Student: A histidine on one of the target's helices catches my eye, because it sits inside the HExxH zinc-binding motif typical of M56 peptidases. The target is the BlaR1 peptidase M56 from Flammeovirgaceae, possibly one domain of it, and the binder is a 74-residue minibinder.
Target sequence: MRVIVHEKFCRLIKVQGITLYPWVILRDQYSKSDLVLLNHEHIHIKQQKELWILPFYIFYLTHYLWNLLKYRDHYKAYRMICFEREAYDHEHDFTYPNRKKWGAAFRYLIS
Starting binder: MKIDAKTAAELFKYLLSIPEIKEAAEEFLENNSEFTLEEVKIYSESFVDMYEDVDEELAEELKEKYKELKKLLQ

Co-folded model of the target and the binder:
Amino acid sequence: MRVIVHEKFCRLIKVQGITLYPWVILRDQYSKSDLVLLNHEHIHIKQQKELWILPFYIFYLTHYLWNLLKYRDHYKAYRMICFEREAYDHEHDFTYPNRKKWGAAFRYLIS
Amino acid sequence: MKIDAKTAAELFKYLLSIPEIKEAAEEFLENNSEFTLEEVKIYSESFVDMYEDVDEELAEELKEKYKELKKLLQ
């Protein structure tokens, strides 16, 4: 993918970085050297490749909206998305994206 | 077999010559005081694979430096 830095966009949606095919959008130049952040986004790239781009975003948004109804809190709704739970659990393991199993995120739907 | 951070840095020197990842690689080495040679290989492969997916422009430069590192780790 291609890396771009867009501080205003990232601050508006309250993220340090986000993967939006075909870009990885980062908040600032420091984020380009944040290995944990880049690995978090690398996990999302693997998730998108496993599920195709469009189905991934449909599942992501659907789970977010379900969590928003359930928890009524935007941050908790985000953190409880199955794809985000997988990414946060493994973002410090730089070997994980290459050894993750297909559909690993879906295990988080039942825990 | 474990090697200290100074020895690991000498094995990573080719990756450390890329300005965009140098600070991140140095921080990684500071947080891990000892490595096995297998760990050095695995982490180097993981960094290359990460940049191949995340930042294609940087990955090409990194790929050539990784080939040199691979020869040292054989």
That histidine is H42. What surrounds it in the starting complex?

Tutor: Every structure and every outcome we discuss is a computer prediction, not a laboratory measurement. In the model, the binder's helix 3 lies over the target's H42: M50, D53 and V54 all pack against it, and D53 also hydrogen-bonds to it. D53 forms salt bridges with the target's K46 and K49 too. Nearby, binder F47 rests on the target's L35 and F94, D49 hydrogen-bonds to N98, and A24 and F28 on helix 2 cover S33, L35 and F94. This starting binder is the first baseline.

Student: The first candidate carries S46L and F47I, neighbors on helix 3. Does more aliphatic surface help?

Tutor: This candidate is predicted to destabilize the complex strongly, so the baseline stays. S46 packs on the target's F94, and F47 on L35 and F94. With both replacements, the model finds no binding arrangement it trusts, so there are no new contacts to read. One inference is that isoleucine cannot replace the aromatic ring F47 offers to F94, though S46L may matter as much.

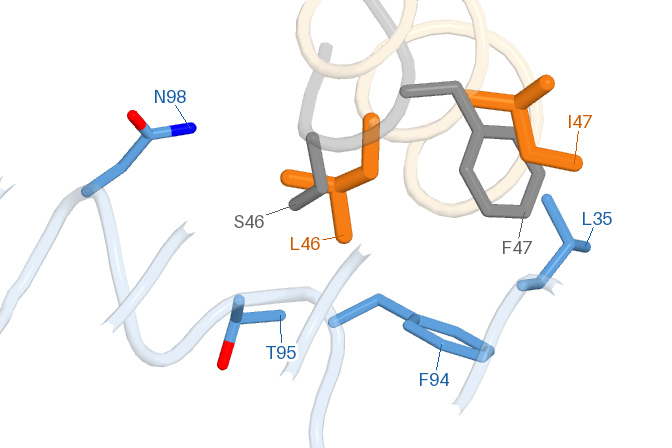
Close-up of S46L and F47I beside target residues L35, F94, T95 and N98, with old side chains gray, new ones orange and the target blue. In every panel, a dashed line is a polar contact in that particular model; the text follows the consensus of the predictions, so the two can differ.

Student: Next, on the same baseline, F47P with M50L. Both are on helix 3.

Tutor: Strong destabilization is predicted here as well, and the baseline is unchanged. F47 has the contacts just described, while M50 packs on the target's L38, N39 and H42. The new side chains have no reliable placement. Proline tends to disrupt helices, which probably hurts in the middle of helix 3; what M50L contributes can't be separated out.

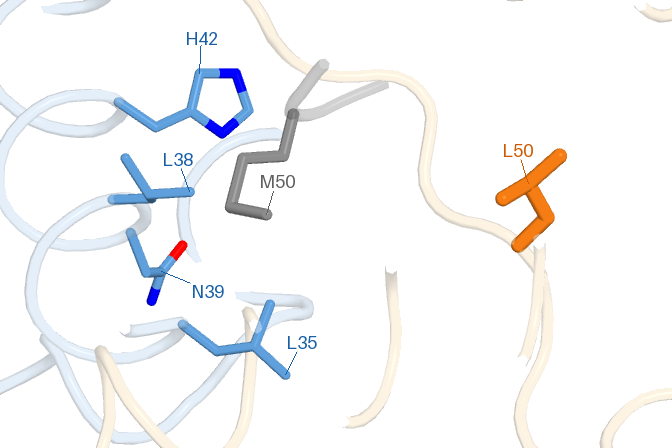
Close-up of M50L laid onto the earlier design's pose, near target residues L35, L38, N39 and H42.

Student: Then Y51A and V54E, further along helix 3?

Tutor: The complex is predicted to be destabilized by a large margin, so neither replacement is kept. Y51 packs on the target's L38, and V54 on V24 and H42. Afterwards the modelled interface is too uncertain to interpret. A likely reason is that V54E puts a charge where a nonpolar side chain meets V24, while Y51A removes most of a large side chain.

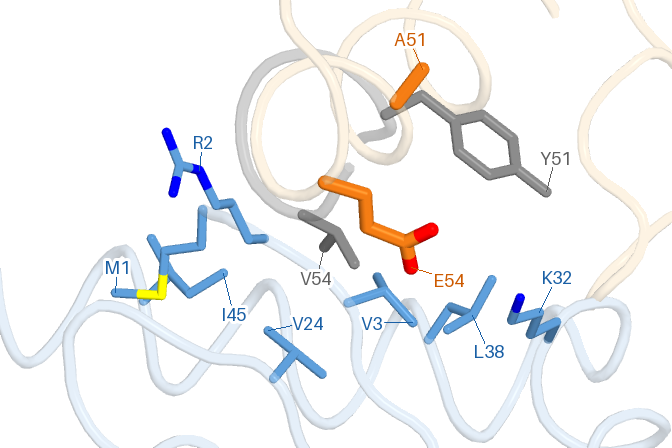
Close-up of V54E and Y51A laid onto the earlier design's pose, with target residues M1, R2, V3, V24, K32, L38 and I45.

Student: What about M50I on helix 3 plus D55W in the loop after it?

Tutor: That pair is predicted to destabilize the complex severely, and the baseline holds. M50 covers the target's L38, N39 and H42; D55 packs on V3. The prediction gives no dependable position for I50 or W55. Tryptophan is far bulkier than aspartate and may not fit beside V3, but the pair leaves the blame undivided.

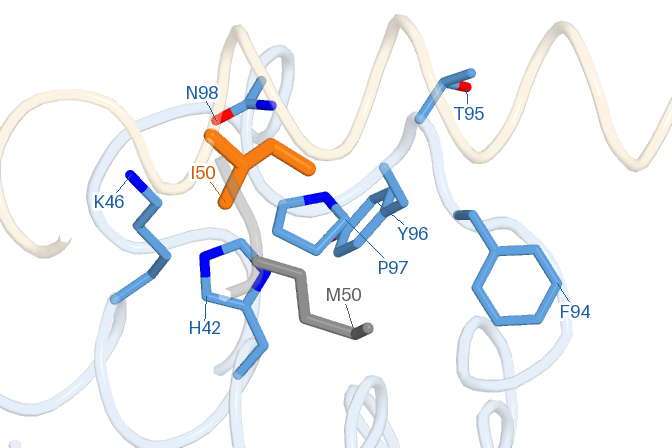
Close-up of M50I laid onto the earlier design's pose, with target residues H42, K46, F94, T95, Y96, P97 and N98.

Student: Now I42L, near the start of helix 3, with V54F near its end.

Tutor: This candidate is predicted to stabilize the complex, so it becomes the baseline, carrying L42 and F54. I42 only grazes the target's T95, whereas L42 packs on T95 and R99. V54 touches V24 and H42; F54 reaches V3, V24, L38, E41, H42 and I45. Elsewhere, S46 gains packing on T95 and a hydrogen bond to N98, A24 shifts from S33 and L35 to F94, and F28 loses F94. The larger aromatic side chain at 54 plausibly fills more of this mostly nonpolar patch, though I42L may share the credit.

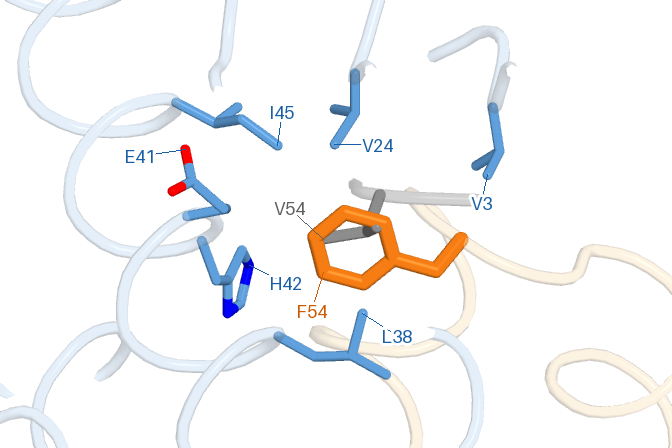
Close-up of V54F among target residues V3, V24, L38, E41, H42 and I45.

Student: On that new baseline, L42F and D53P, both on helix 3?

Tutor: A strong destabilizing effect is predicted, and L42 and D53 remain. In the baseline, L42 packs on the target's T95 and R99, and D53 on M1 and I45. The candidate loses any trustworthy docked arrangement. Proline's poor fit within a helix is a reasonable suspect, but L42F is not cleared.

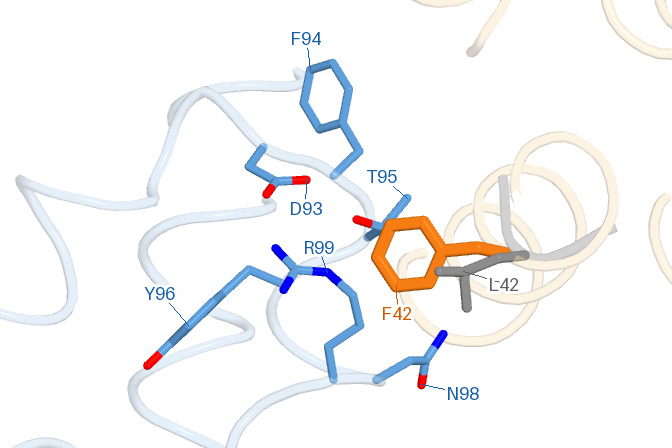
Close-up of L42F laid onto the earlier design's pose, with target residues D93, F94, T95, Y96, N98 and R99.

Student: And D49G with M50P, side by side on helix 3?

Tutor: Again the complex is predicted to be far less stable, so the baseline doesn't move. D49 now hydrogen-bonds to the target's H42, packs on H42 and N98, and pairs its charge with K46. M50 packs on L38 and N39. With the replacements, nothing can be placed confidently. Glycine has no side chain to carry D49's charge, and proline again threatens the helix; either could be enough.

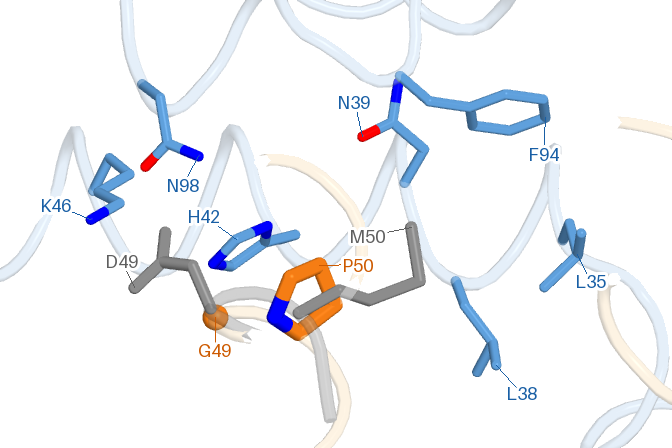
Close-up of M50P and D49G laid onto the earlier design's pose, with target residues L35, L38, N39, H42, K46, F94 and N98.

Student: Let me return to S46 and F47, this time as S46D and F47L.

Tutor: The candidate is predicted to destabilize the complex heavily; S46 and F47 stay. S46 packs on the target's T95 and hydrogen-bonds to N98, while F47 packs on L35 and F94. The replacements leave no interface worth reading. Leucine is nonpolar but not aromatic, which may again be a poor exchange at 47, and S46D adds a charge whose effect is not isolated.

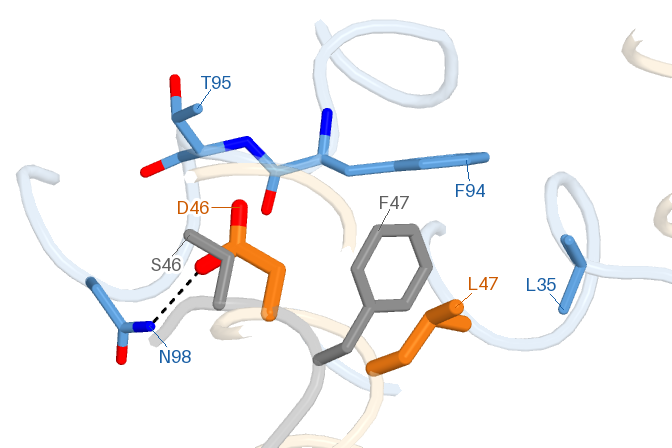
Close-up of S46D and F47L beside target residues L35, F94, T95 and N98.

Student: Next is Y14E on helix 1 together with D53E on helix 3. The second keeps the charge and lengthens the side chain.

Tutor: Here the complex is predicted to be strongly stabilized, and both replacements enter the baseline. Position 14 has no steady contact with the target before or after. D53 packs on the target's M1 and I45; E53 keeps that packing, adds a backbone-to-backbone hydrogen bond with M1 and forms a salt bridge with K49. A24 returns to S33 and L35, F28 regains F94, and L42 loses its packing on T95 and R99. Glutamate's extra length may help it reach K49, but the contacts can't say what Y14E adds.

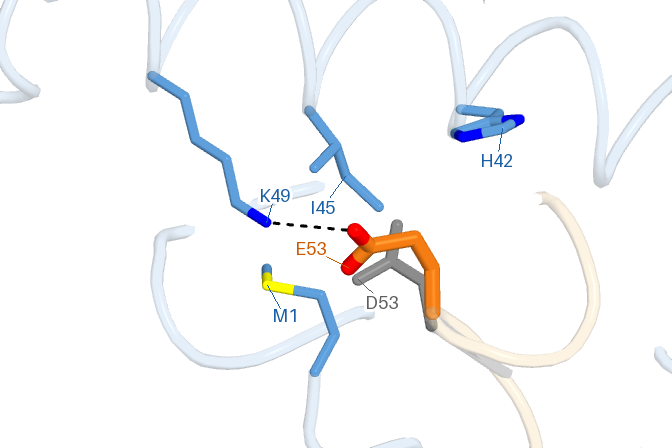
Close-up of D53E with target residues M1, H42, I45 and K49.

Student: With E14 and E53 in place, consider A24Y on helix 2 and Y43Q on helix 3.

Tutor: Strong destabilization is the prediction, so A24 and Y43 are retained. A24 packs on the target's S33 and L35; Y24 packs on L35 and F94 instead. Position 43 packs on T95 either way. F47 gains F94 and M50 gains H42, but F28 loses F94. Tyrosine may be too large for a spot that suits alanine, although the contact changes are mixed and don't fully explain so large a drop.

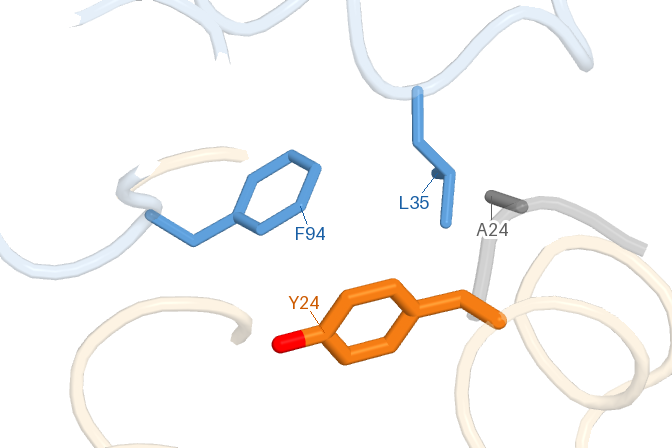
Close-up of A24Y near target residues L35 and F94, with the old binder laid onto the new pose.

Student: How does L16R on helix 1 fare with D49S on helix 3?

Tutor: It is predicted to destabilize the complex by a wide margin, leaving the baseline alone. L16 has no steady target contact, and neither does R16. D49 hydrogen-bonds to the target's N98 and packs on it; S49 keeps the bond but not the packing. L42 gains T95 and Y51 gains L35 and L38, yet A24 loses S33, F28 loses F94 and S46 loses its bond to N98. Serine is smaller and uncharged, which may weaken this spot, but L16R could matter in ways the contacts don't show.

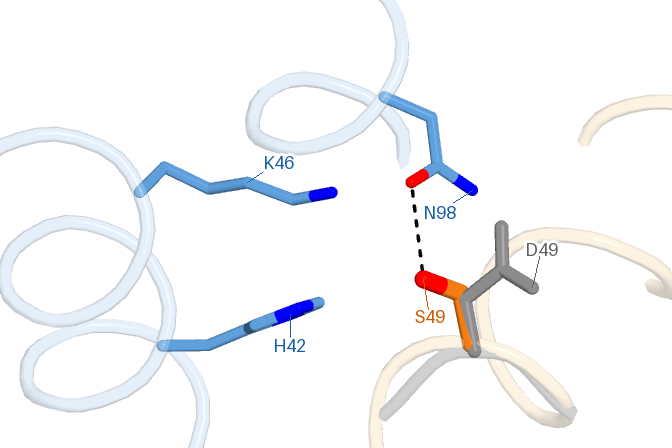
Close-up of D49S with target residues H42, K46 and N98.

Student: Then S46I with E53K, both on helix 3. The second reverses a charge.

Tutor: The complex is predicted to be greatly destabilized, and S46 and E53 stay. S46 hydrogen-bonds to the target's N98. E53 packs on M1 and I45, shares the backbone bond with M1 and forms the salt bridge with K49. The model cannot dock the candidate with confidence. Lysine at 53 would face K49 with like charge, a probable cost, while isoleucine cannot offer S46's side-chain hydrogen bond.

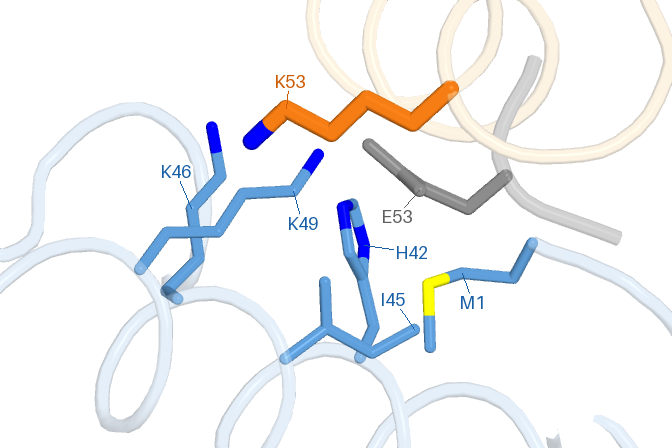
Close-up of E53K laid onto the earlier design's pose, with target residues M1, H42, I45, K46 and K49.

Student: F47N and Y51E make two aromatic positions polar. What happens?

Tutor: A large loss of stability is predicted for the complex, so the baseline remains. F47 packs on the target's L35, and Y51 makes only slight contact with the same leucine. No credible pose emerges with N47 and E51. Polar side chains probably suit the neighborhood of L35 poorly, though the two effects stay tangled.

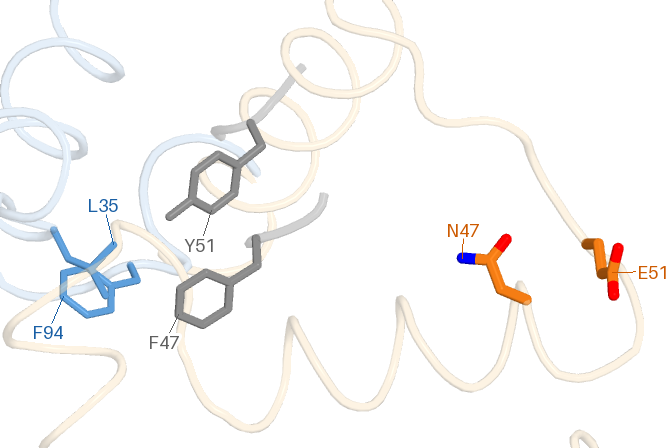
Close-up of Y51E and F47N laid onto the earlier design's pose, with target residues L35 and F94.

Student: L42V and M50I look milder, since everything stays nonpolar.

Tutor: Even so, the pair is predicted to destabilize the complex strongly and is not carried forward. L42 just brushes the target's T95, while V42 packs on it. M50 packs on L38 and N39; I50 keeps only L38. Losing N39 is a small change for such a large effect, so the contacts leave most of it unexplained.

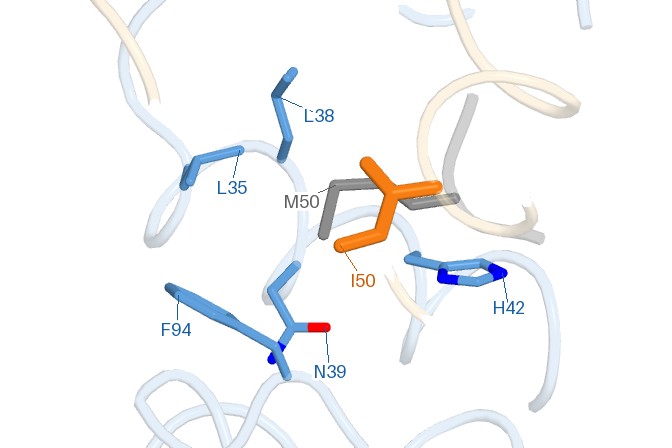
Close-up of M50I with target residues L35, L38, N39, H42 and F94.

Student: E53K appears again, now with E23A on helix 2.

Tutor: This one is predicted to destabilize the complex, plainly but less drastically than many others, and the baseline stands. E23 packs on the target's S33; A23 has no steady contact. K53 gives up M1 and the K49 salt bridge, packs on H42 and I45, and lies near the like-charged K46. D49 trades its bond to N98 for a hydrogen bond to H42 and a salt bridge with K46. Charge repulsion at 53 is a sensible explanation, with E23A possibly adding to it.

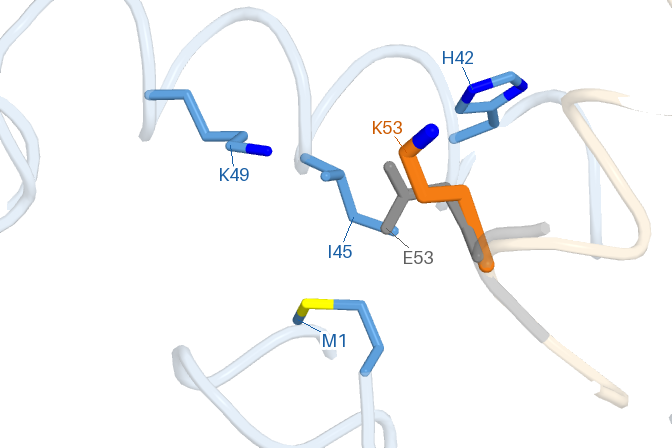
Close-up of E53K with target residues M1, H42, I45 and K49.

Student: And F47Y with M50Q on helix 3?

Tutor: The prediction is strong destabilization, so F47 and M50 are kept. F47 packs on the target's L35, and M50 on L38 and N39. The candidate yields no pose to rely on. Y47 is still aromatic, so a ring alone may not be enough; both replacements add polarity beside leucines, which is a plausible cost.

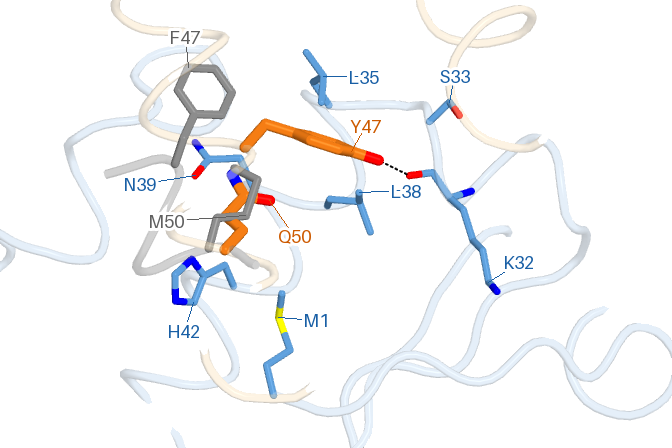
Close-up of M50Q and F47Y with target residues M1, K32, S33, L35, L38, N39 and H42.

Student: Which binder is best overall?

Tutor: It is the baseline carrying Y14E, I42L, D53E and V54F, and its complex is predicted to be far more stable than the starting one.
Final binder: MKIDAKTAAELFKELLSIPEIKEAAEEFLENNSEFTLEEVKLYSESFVDMYEEFDEELAEELKEKYKELKKLLQ

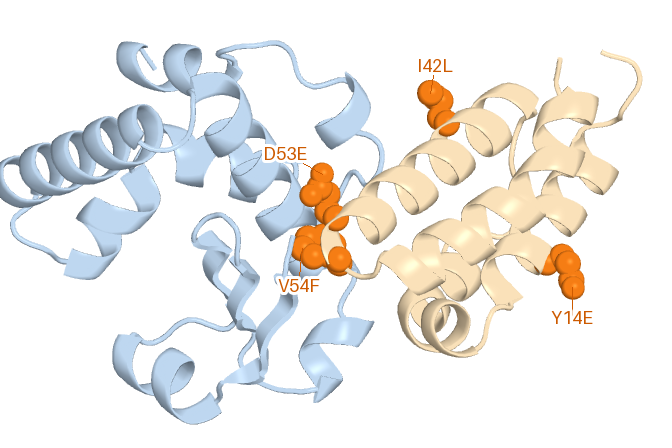
The whole final complex, with the target pale blue, the binder pale orange and the side chains that differ from the start shown as orange spheres.

Student: So what does this target want from a binder?

Tutor: The predictions favor a helix 3 that presents different chemistry along its length. At 54 they favor a large aromatic, F, over the patch formed by the target's V3, V24, L38, H42 and I45; V is the weaker choice, and E appears only in a failing pair. At 53 they favor a negative side chain, with E ahead of D near K49; K does badly with two different partners, and P fails in its one pairing.

Positions 47 and 50 seem demanding. F47, against L35, is never improved by I, P, L, N or Y, and M50, against L38 and N39, is never improved by L, I, P or Q. S46 and D49 suit the polar N98: keep a small hydroxyl at 46 rather than L, D or I, and an acid at 49 rather than G or S. On helix 2, small A24 and aromatic F28 cover S33, L35 and F94, and Y at 24 looks too big.

Doubt remains because every candidate pairs two replacements, so no single one is proven responsible. The gains linked to L42 and E14 are the least explained, since L42 barely touches the target in the final model and E14 has no steady contact with it. Broadly, the predictions advise against proline within helix 3, positive charge facing K46 and K49, and polar side chains against the leucines.